Client: A tryptophan sits among phenylalanines on one helix of my target, a DUF349 domain-containing protein from Leptospira. I have a 73-residue, two-helix minibinder for that surface.

Target: MRESQRRKEALKLVNPKLSTKEEEKLFQERIETFWKAFQEMSSSEKRKEVNRLFSTFNKYQKRMKRLLFEWKDLFEKEQEIRKQLRTIGERMGGNRRV

Starting binder: MSEEERQRRIKETFEAMFRESDIAEAWFARLEEIRKNFGLVPKDEIFAVAAAFYASMDRQNQLPAKLPELMAM

The predicted pose of the binder on its target:
């Protein structure tokens, strides 16, 4: 439950463009167009196309991993700043509303 | 496995790859917006982003292995 539920919730939070029926139809038309062209390719052309798609996927994975690490770094910096601000507030009289 | 079933599974794998690419583009746009608003991102959203990222990587890692196997049959 923990990991699977987090995956579903995170996907919804990060992907606000969840498809409508119209968007799904356009996506399927795009897939059909690609599939028709792919089926007409020679075996050599099919292998080249697959390799290009793999290369693209690897680039996306690297970009996603980089962005996640940048986010993690920003979060850690934020937590340290909040800790310092709490400490300063306590030293200046303990008034949490200040 | 029949050739018709093999072709269907190959097409489904391409469909999954295209969907993950569309999701990745939405991710890049959303994460960049959140990055520009540093300090306003709640901890729960950061955990949600991490979970979604790992789920997407898991799906993407499985797709490249499936396609060569199906095409080699």

Consultant: Every structure and every effect on binding we discuss is a computed prediction, not a measurement. Each trial makes swaps in the reference, the best binder so far, and is judged against it.

Client: What happens with lysine 11 to histidine and lysine 43 to alanine?

Consultant: The pair is expected to reduce affinity greatly. In the reference, Lys11 forms a salt bridge with target Glu32 and lies against Trp35, while Lys43 rests on target Phe75. The variant cannot be placed reliably, so blaming the loss of these contacts is an inference.

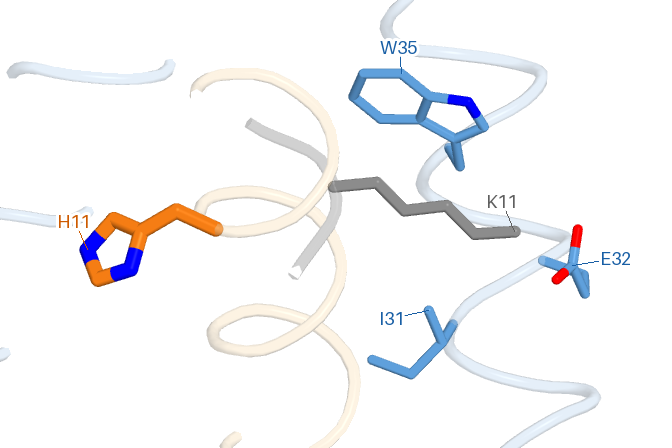
Lysine 11 to histidine, overlaid on the reference pose near target Glu32 and Trp35, with the old side chain gray, the new orange and the target blue. Only one of the repeated predictions is pictured each time, with dashes for its possible hydrogen bonds; the discussion ignores those that don't recur across predictions.

Client: And phenylalanine 14 to valine with isoleucine 34 to leucine?

Consultant: That is expected to reduce affinity. Binder Phe14, on the first helix, fills a hydrophobic pocket of target Phe34, Trp35, Phe38, Val50 and Leu53. Valine reaches only Phe34, and binder Leu34 merely grazes target Trp71, which isoleucine meets properly. Either loss could matter.

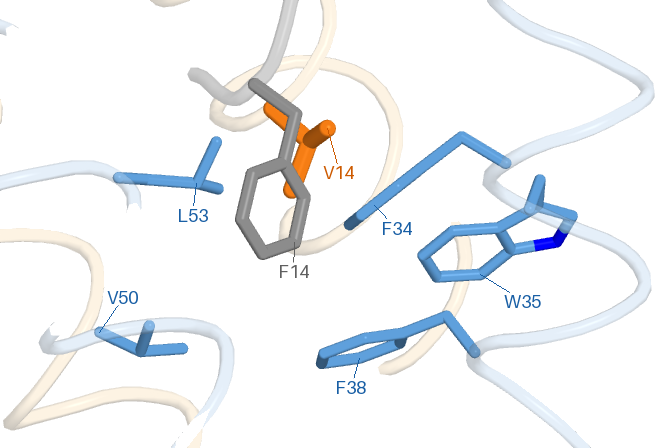
Phenylalanine 14 to valine amid target Phe34, Trp35 and Phe38.

Client: Phenylalanine 14 to valine, glutamate 25 to arginine, valine 41 to phenylalanine and phenylalanine 53 to leucine?

Consultant: Sharply reduced affinity is expected, with no dependable pose. The reference's Glu25 hydrogen-bonds to target Tyr60, and its Phe53 covers target Met64, Lys65 and Leu68; loop position 41 has no steady partner. With the pocket residue also changed, the cause is unclear.

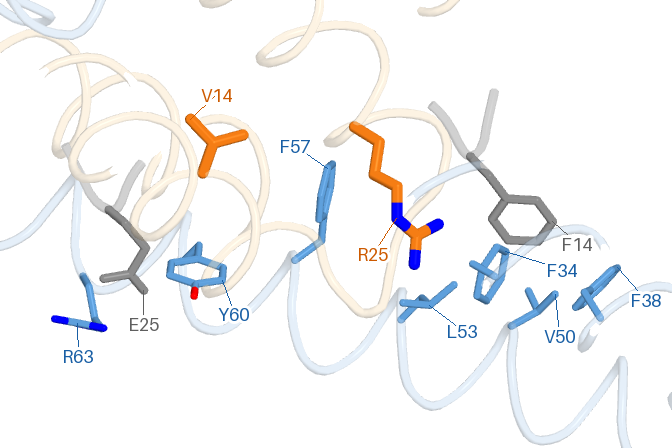
Phenylalanine 14 to valine and glutamate 25 to arginine, overlaid on the reference pose near target Phe34 and Tyr60.

Client: How about glutamate 15 to isoleucine and glutamate 25 to phenylalanine?

Consultant: Predicted affinity stays about level. Ile15 keeps contact with target Phe27 and Ile31 and removes a like charge near Glu24, but hydrogen bonds to target Gln28 and Tyr60 disappear with the glutamates. These effects may cancel.

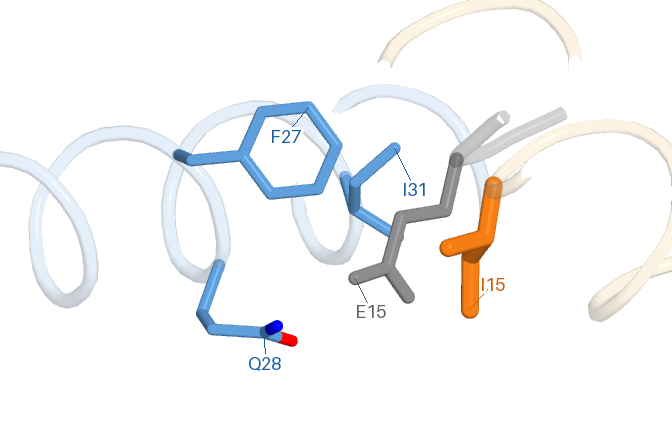
Glutamate 15 to isoleucine beside target Phe27, Gln28 and Ile31.

Client: Lysine 43 to arginine and alanine 51 to aspartate?

Consultant: This trial is expected to enhance affinity and becomes the reference. On the second helix, Arg43 stays against target Phe75 and adds a hydrogen bond to Gln79, despite the nearby positive Arg82. Its broad guanidinium group plausibly helps, since Asp51 has no steady target contact, but neither swap appears alone.

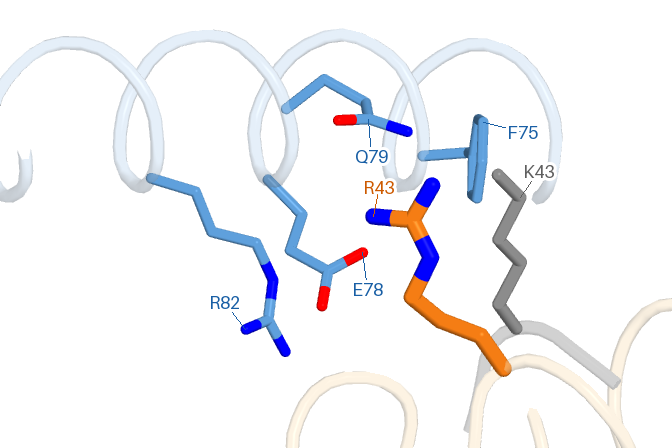
Lysine 43 to arginine near target Phe75, Gln79 and Arg82.

Client: Phenylalanine 14 to methionine with arginine 19 to methionine?

Consultant: They are expected to reduce affinity severely, and no reliable pose emerges. A flexible chain replaces the pocket's ring, and Met19 cannot reproduce arginine's salt bridge to target Glu24. Both may contribute.

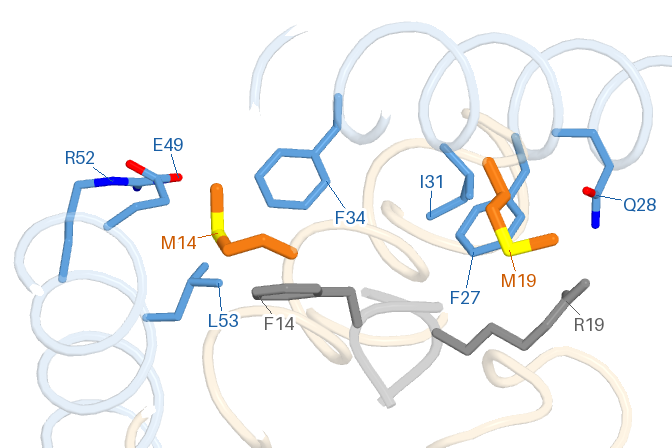
Phenylalanine 14 and arginine 19 to methionine, overlaid on the reference pose near target Phe27 and Phe34.

Client: Phenylalanine 14 to glutamate, arginine 30 to valine, glutamate 45 to aspartate and glutamine 60 to phenylalanine?

Consultant: Expect greatly reduced affinity, with the placement uncertain. Burying a charge in the hydrophobic pocket is probably costly. However, the other replaced residues also touch the target: Arg30 at Leu13, Glu45 at Ala10, and Gln60 at Phe57 and Gln61.

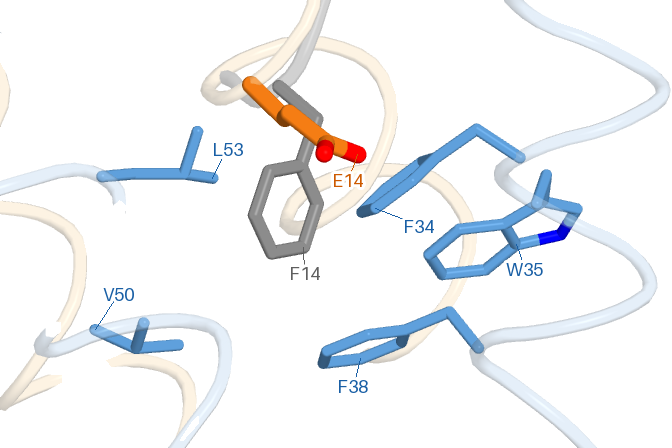
Phenylalanine 14 to glutamate, overlaid on the reference pose amid target Phe34, Trp35 and Phe38.

Client: What of tyrosine 54 to valine and proline 68 to arginine?

Consultant: Enhanced affinity is expected, so both carry forward. Val54 still meets target Leu68, while Arg68 only brushes target Phe54, where proline sat snugly. The contacts don't explain the gain; removing a proline may steady the second helix.

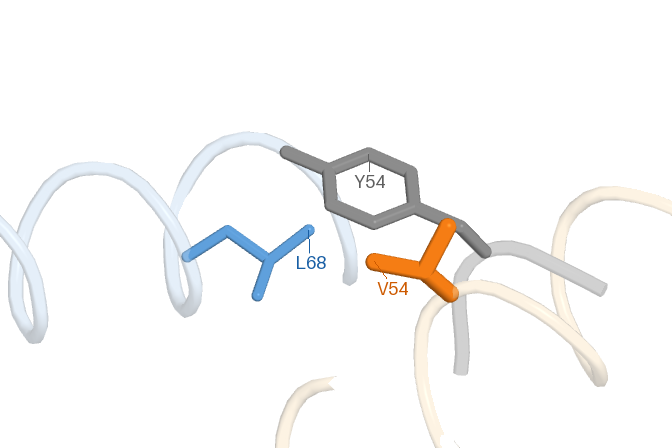
Tyrosine 54 to valine beside target Leu68.

Client: Phenylalanine 14 to isoleucine, tryptophan 27 to phenylalanine, methionine 57 to isoleucine and proline 64 to glutamate?

Consultant: Together they are expected to reduce affinity. Ile14 loses target Val50 and Leu53, Ile57 loses target Met64, Lys65 and Leu68, and Glu64 loses target Phe57. Binder Phe27 shifts from target Pro16 toward Ala10 and Leu11. Thinner hydrophobic coverage overall may be responsible.

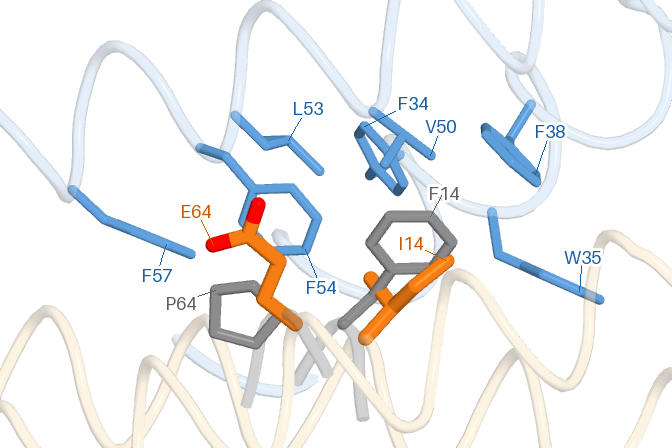
Phenylalanine 14 to isoleucine and proline 64 to glutamate near target Phe34, Phe54 and Phe57.

Client: Phenylalanine 28 to isoleucine, leucine 31 to glycine, glutamate 33 to tyrosine and proline 64 to glutamate?

Consultant: This set is expected to enhance affinity and joins the reference. Ile28 keeps target Tyr60, Arg63 and Met64 but releases Leu67, and Gly31 scarcely reaches target Trp71. The smaller residues may let neighbours settle: binder Glu32 now forms a salt bridge with target Arg63, and binder Arg35 meets Leu67. Tyr33 has no steady partner, and Glu64 retains proline's contacts with target Phe54 and Phe57. No swap earns the credit alone.

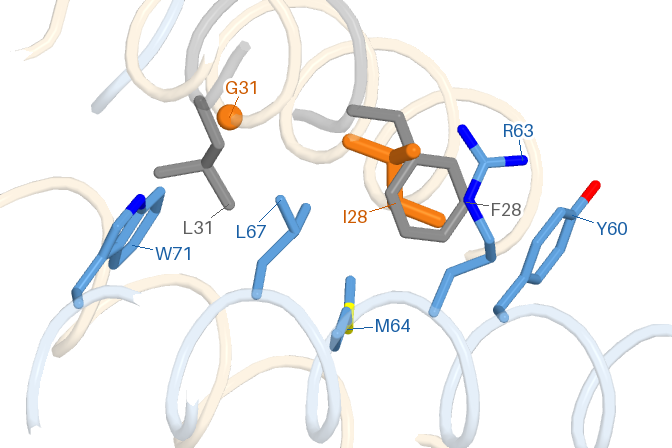
Phenylalanine 28 to isoleucine and leucine 31 to glycine near target Arg63, Leu67 and Trp71.

Client: Alanine 26 to threonine, isoleucine 28 to leucine, arginine 43 to lysine and glutamine 60 to leucine?

Consultant: Little change in affinity is predicted. Leu28 and Lys43 keep their predecessors' partners, including a salt bridge from position 43 to target Glu78. Leu60 trades a hydrogen bond with target Gln61 for nonpolar contact, and Thr26 gives up only a faint touch on target Leu13.

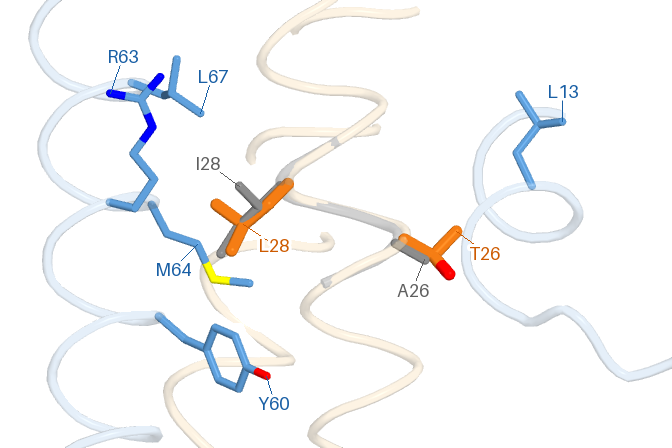
Isoleucine 28 to leucine and alanine 26 to threonine near target Leu13, Tyr60 and Met64.

Client: Lysine 11 to tyrosine, serine 21 to phenylalanine, phenylalanine 53 to methionine and methionine 57 to glutamine?

Consultant: Affinity is expected to hold roughly steady. Phe21 spreads beyond target Tyr60 onto Leu53, Thr56 and Phe57, but Tyr11 forfeits the bridge to target Glu32, and Gln57 loses target Lys65. Met53 preserves the ring's partners. Gains may offset losses.

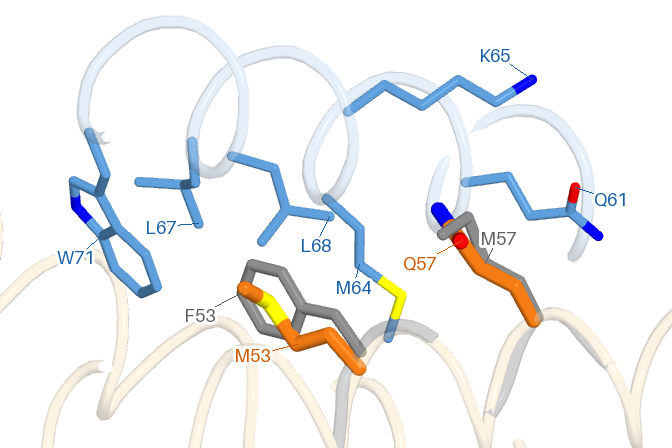
Phenylalanine 53 to methionine and methionine 57 to glutamine near target Met64, Leu68 and Trp71.

Client: Phenylalanine 14 to tyrosine, glutamate 20 to leucine, serine 21 to leucine and alanine 26 to isoleucine?

Consultant: Reduced affinity is expected. Tyr14 loses target Trp35, perhaps because its hydroxyl suits the oily pocket poorly. Leu21 gains target Thr56 and Phe57, but positions 20 and 26 let go of target Phe57 and Leu13.

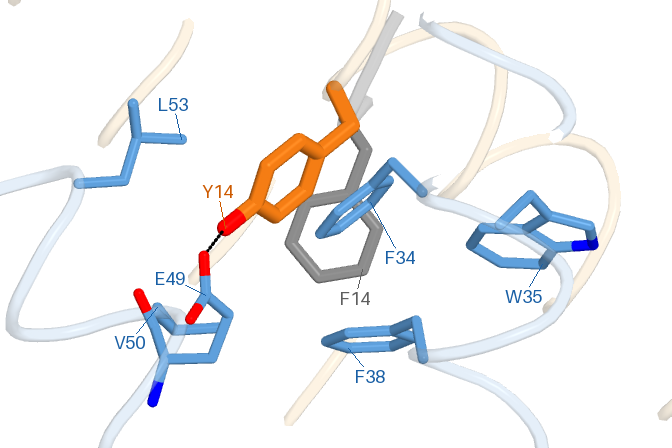
Phenylalanine 14 to tyrosine amid target Phe34, Trp35 and Phe38.

Client: And phenylalanine 14 to isoleucine with leucine 67 to valine?

Consultant: Predicted affinity is about the same. In the pocket, Ile14 touches only target Phe34 and Phe38, while Val67 retains target Val50 and Phe54. So a ring at 14 is not indispensable here, and lost pocket contacts alone don't settle an outcome.

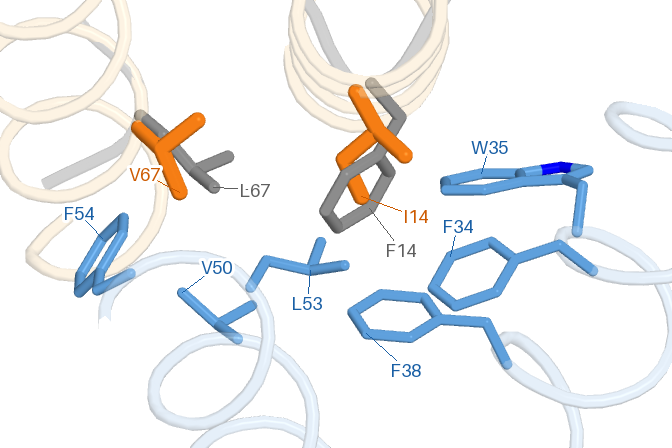
Phenylalanine 14 to isoleucine and leucine 67 to valine near target Phe34, Phe38 and Val50.

Client: Aspartate 22 to alanine, isoleucine 28 to threonine, phenylalanine 38 to tryptophan and glutamine 60 to methionine?

Consultant: No clear shift in affinity is expected. Ala22 drops a salt bridge to target Arg30, and Thr28 leaves target Tyr60. Possibly compensating, the loop's Trp38 hydrogen-bonds to target Glu78, and Met60 reaches Tyr60, though without glutamine's bond to target Gln61.

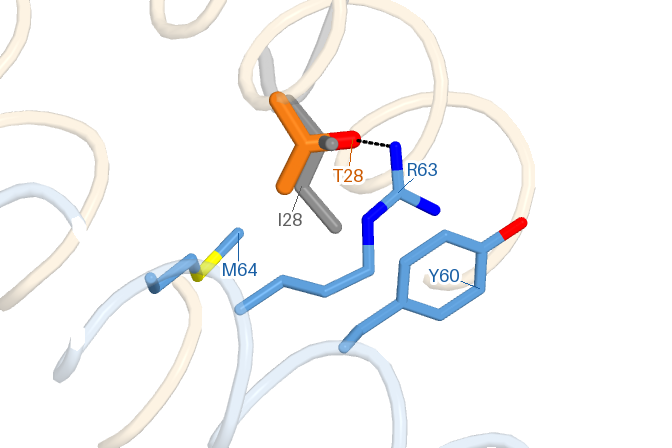
Isoleucine 28 to threonine beside target Tyr60, Arg63 and Met64.

Client: Phenylalanine 14 to proline and tryptophan 27 to leucine?

Consultant: These swaps are expected to reduce affinity. Pro14 keeps only target Phe34 and Trp35 and may distort the first helix, as binder Ile10 loses Trp35 and Lys11 loses its salt bridge. Leu27 keeps target Val14 and adds Met64.

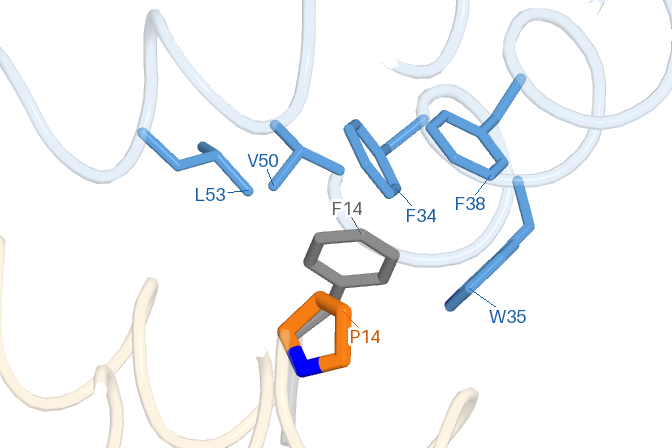
Phenylalanine 14 to proline amid target Phe34, Trp35 and Phe38.

Client: Isoleucine 28 to leucine with phenylalanine 53 to methionine?

Consultant: They leave predicted affinity essentially unchanged. Leu28 has the same partners, and Met53 holds target Met64, Leu68 and Trp71 while losing Leu67. Salt bridges to target Arg63 and Glu70 also lapse. Both positions seem to accept other hydrophobic shapes.

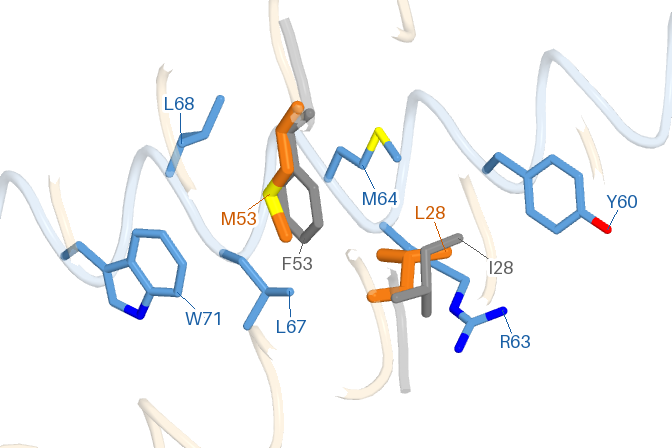
Phenylalanine 53 to methionine and isoleucine 28 to leucine near target Met64, Leu67 and Trp71.

Client: Aspartate 22 to serine, glycine 31 to alanine, glutamate 32 to isoleucine and arginine 68 to glutamate?

Consultant: Similar affinity is expected. Glu68 gains a salt bridge to target Arg47 and Ala31 settles against target Trp71, while Ser22 and Ile32 surrender bridges to target Arg30 and Arg63. It looks like an even exchange.

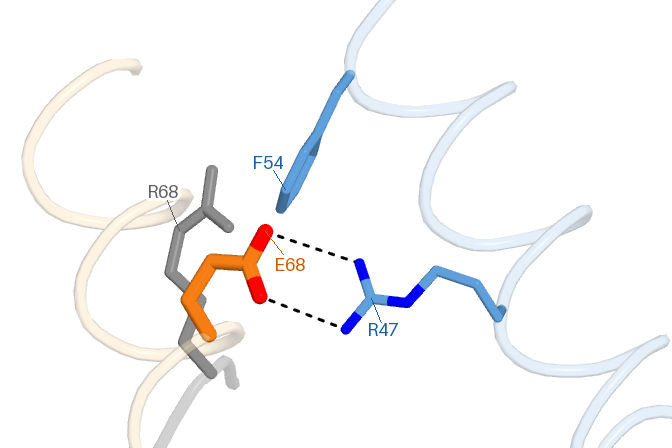
Arginine 68 to glutamate beside target Arg47 and Phe54.

Client: Phenylalanine 18 to tryptophan and leucine 63 to arginine?

Consultant: This pairing is expected to reduce affinity. Trp18 keeps target Phe27, Ile31, Phe34 and Leu53 and adds Arg30, but binder Arg63 abandons leucine's contact with target Phe57. Binder Glu32 and Gln60 lose polar links too. The bulkier ring or the lost hydrophobic contact could be responsible.

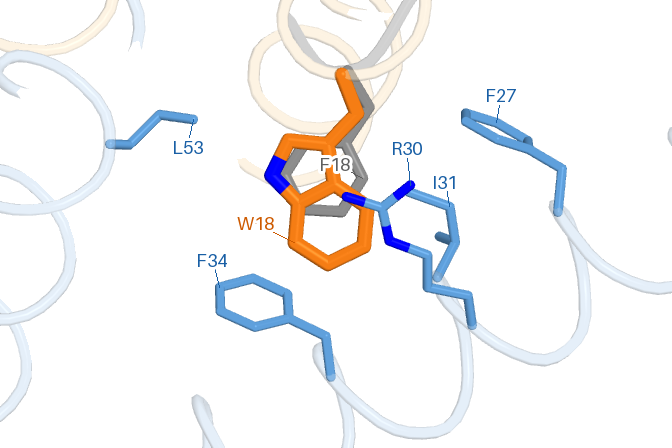
Phenylalanine 18 to tryptophan amid target Phe27, Arg30 and Ile31.

Client: Which design ranks best overall?

Consultant: The one carrying Ile28, Gly31, Tyr33, Arg43, Asp51, Val54, Glu64 and Arg68. Together these swaps are expected to enhance affinity greatly over the start.

Its sequence: MSEEERQRRIKETFEAMFRESDIAEAWIARGEYIRKNFGLVPRDEIFAVADAFVASMDRQNQLEAKLRELMAM

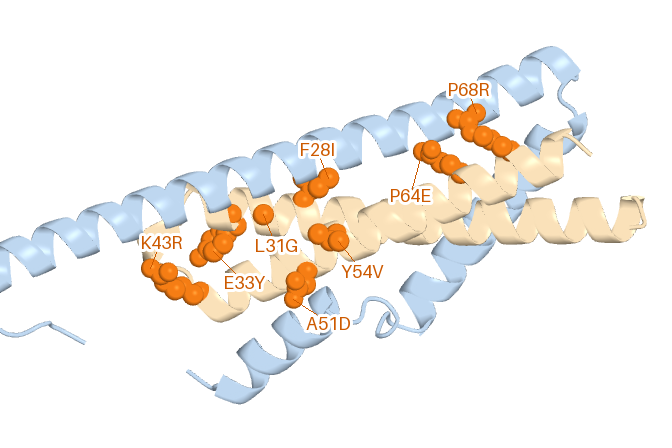
The final complex, target pale blue and binder pale orange, with side chains that differ from the start as orange spheres.

Client: So what does this target want from a binder?

Consultant: The predictions favor a long hydrophobic face edged with polar partners. Binder Phe14 and Phe18 cover the aromatic cluster around target Phe34. Phenylalanine or methionine at 53 and a medium-sized residue at 28 suit the patch around target Met64, with glycine or alanine at 31. Binder Phe38 and Ile46 cover target Trp71 and Phe75, and Leu63 meets target Phe57. Around that face, they favor a long positive side chain at 43 near target Glu78, and keeping Arg19 opposite target Glu24.

The best design also lacks both second-helix prolines, though every swap comes in company, so individual preferences are inferred. Be most wary at 14: isoleucine is tolerated in one combination, but every other trial changing it lowers predicted affinity. The predictions also argue against shortening both 11 and 43, or combining a larger ring at 18 with arginine at 63.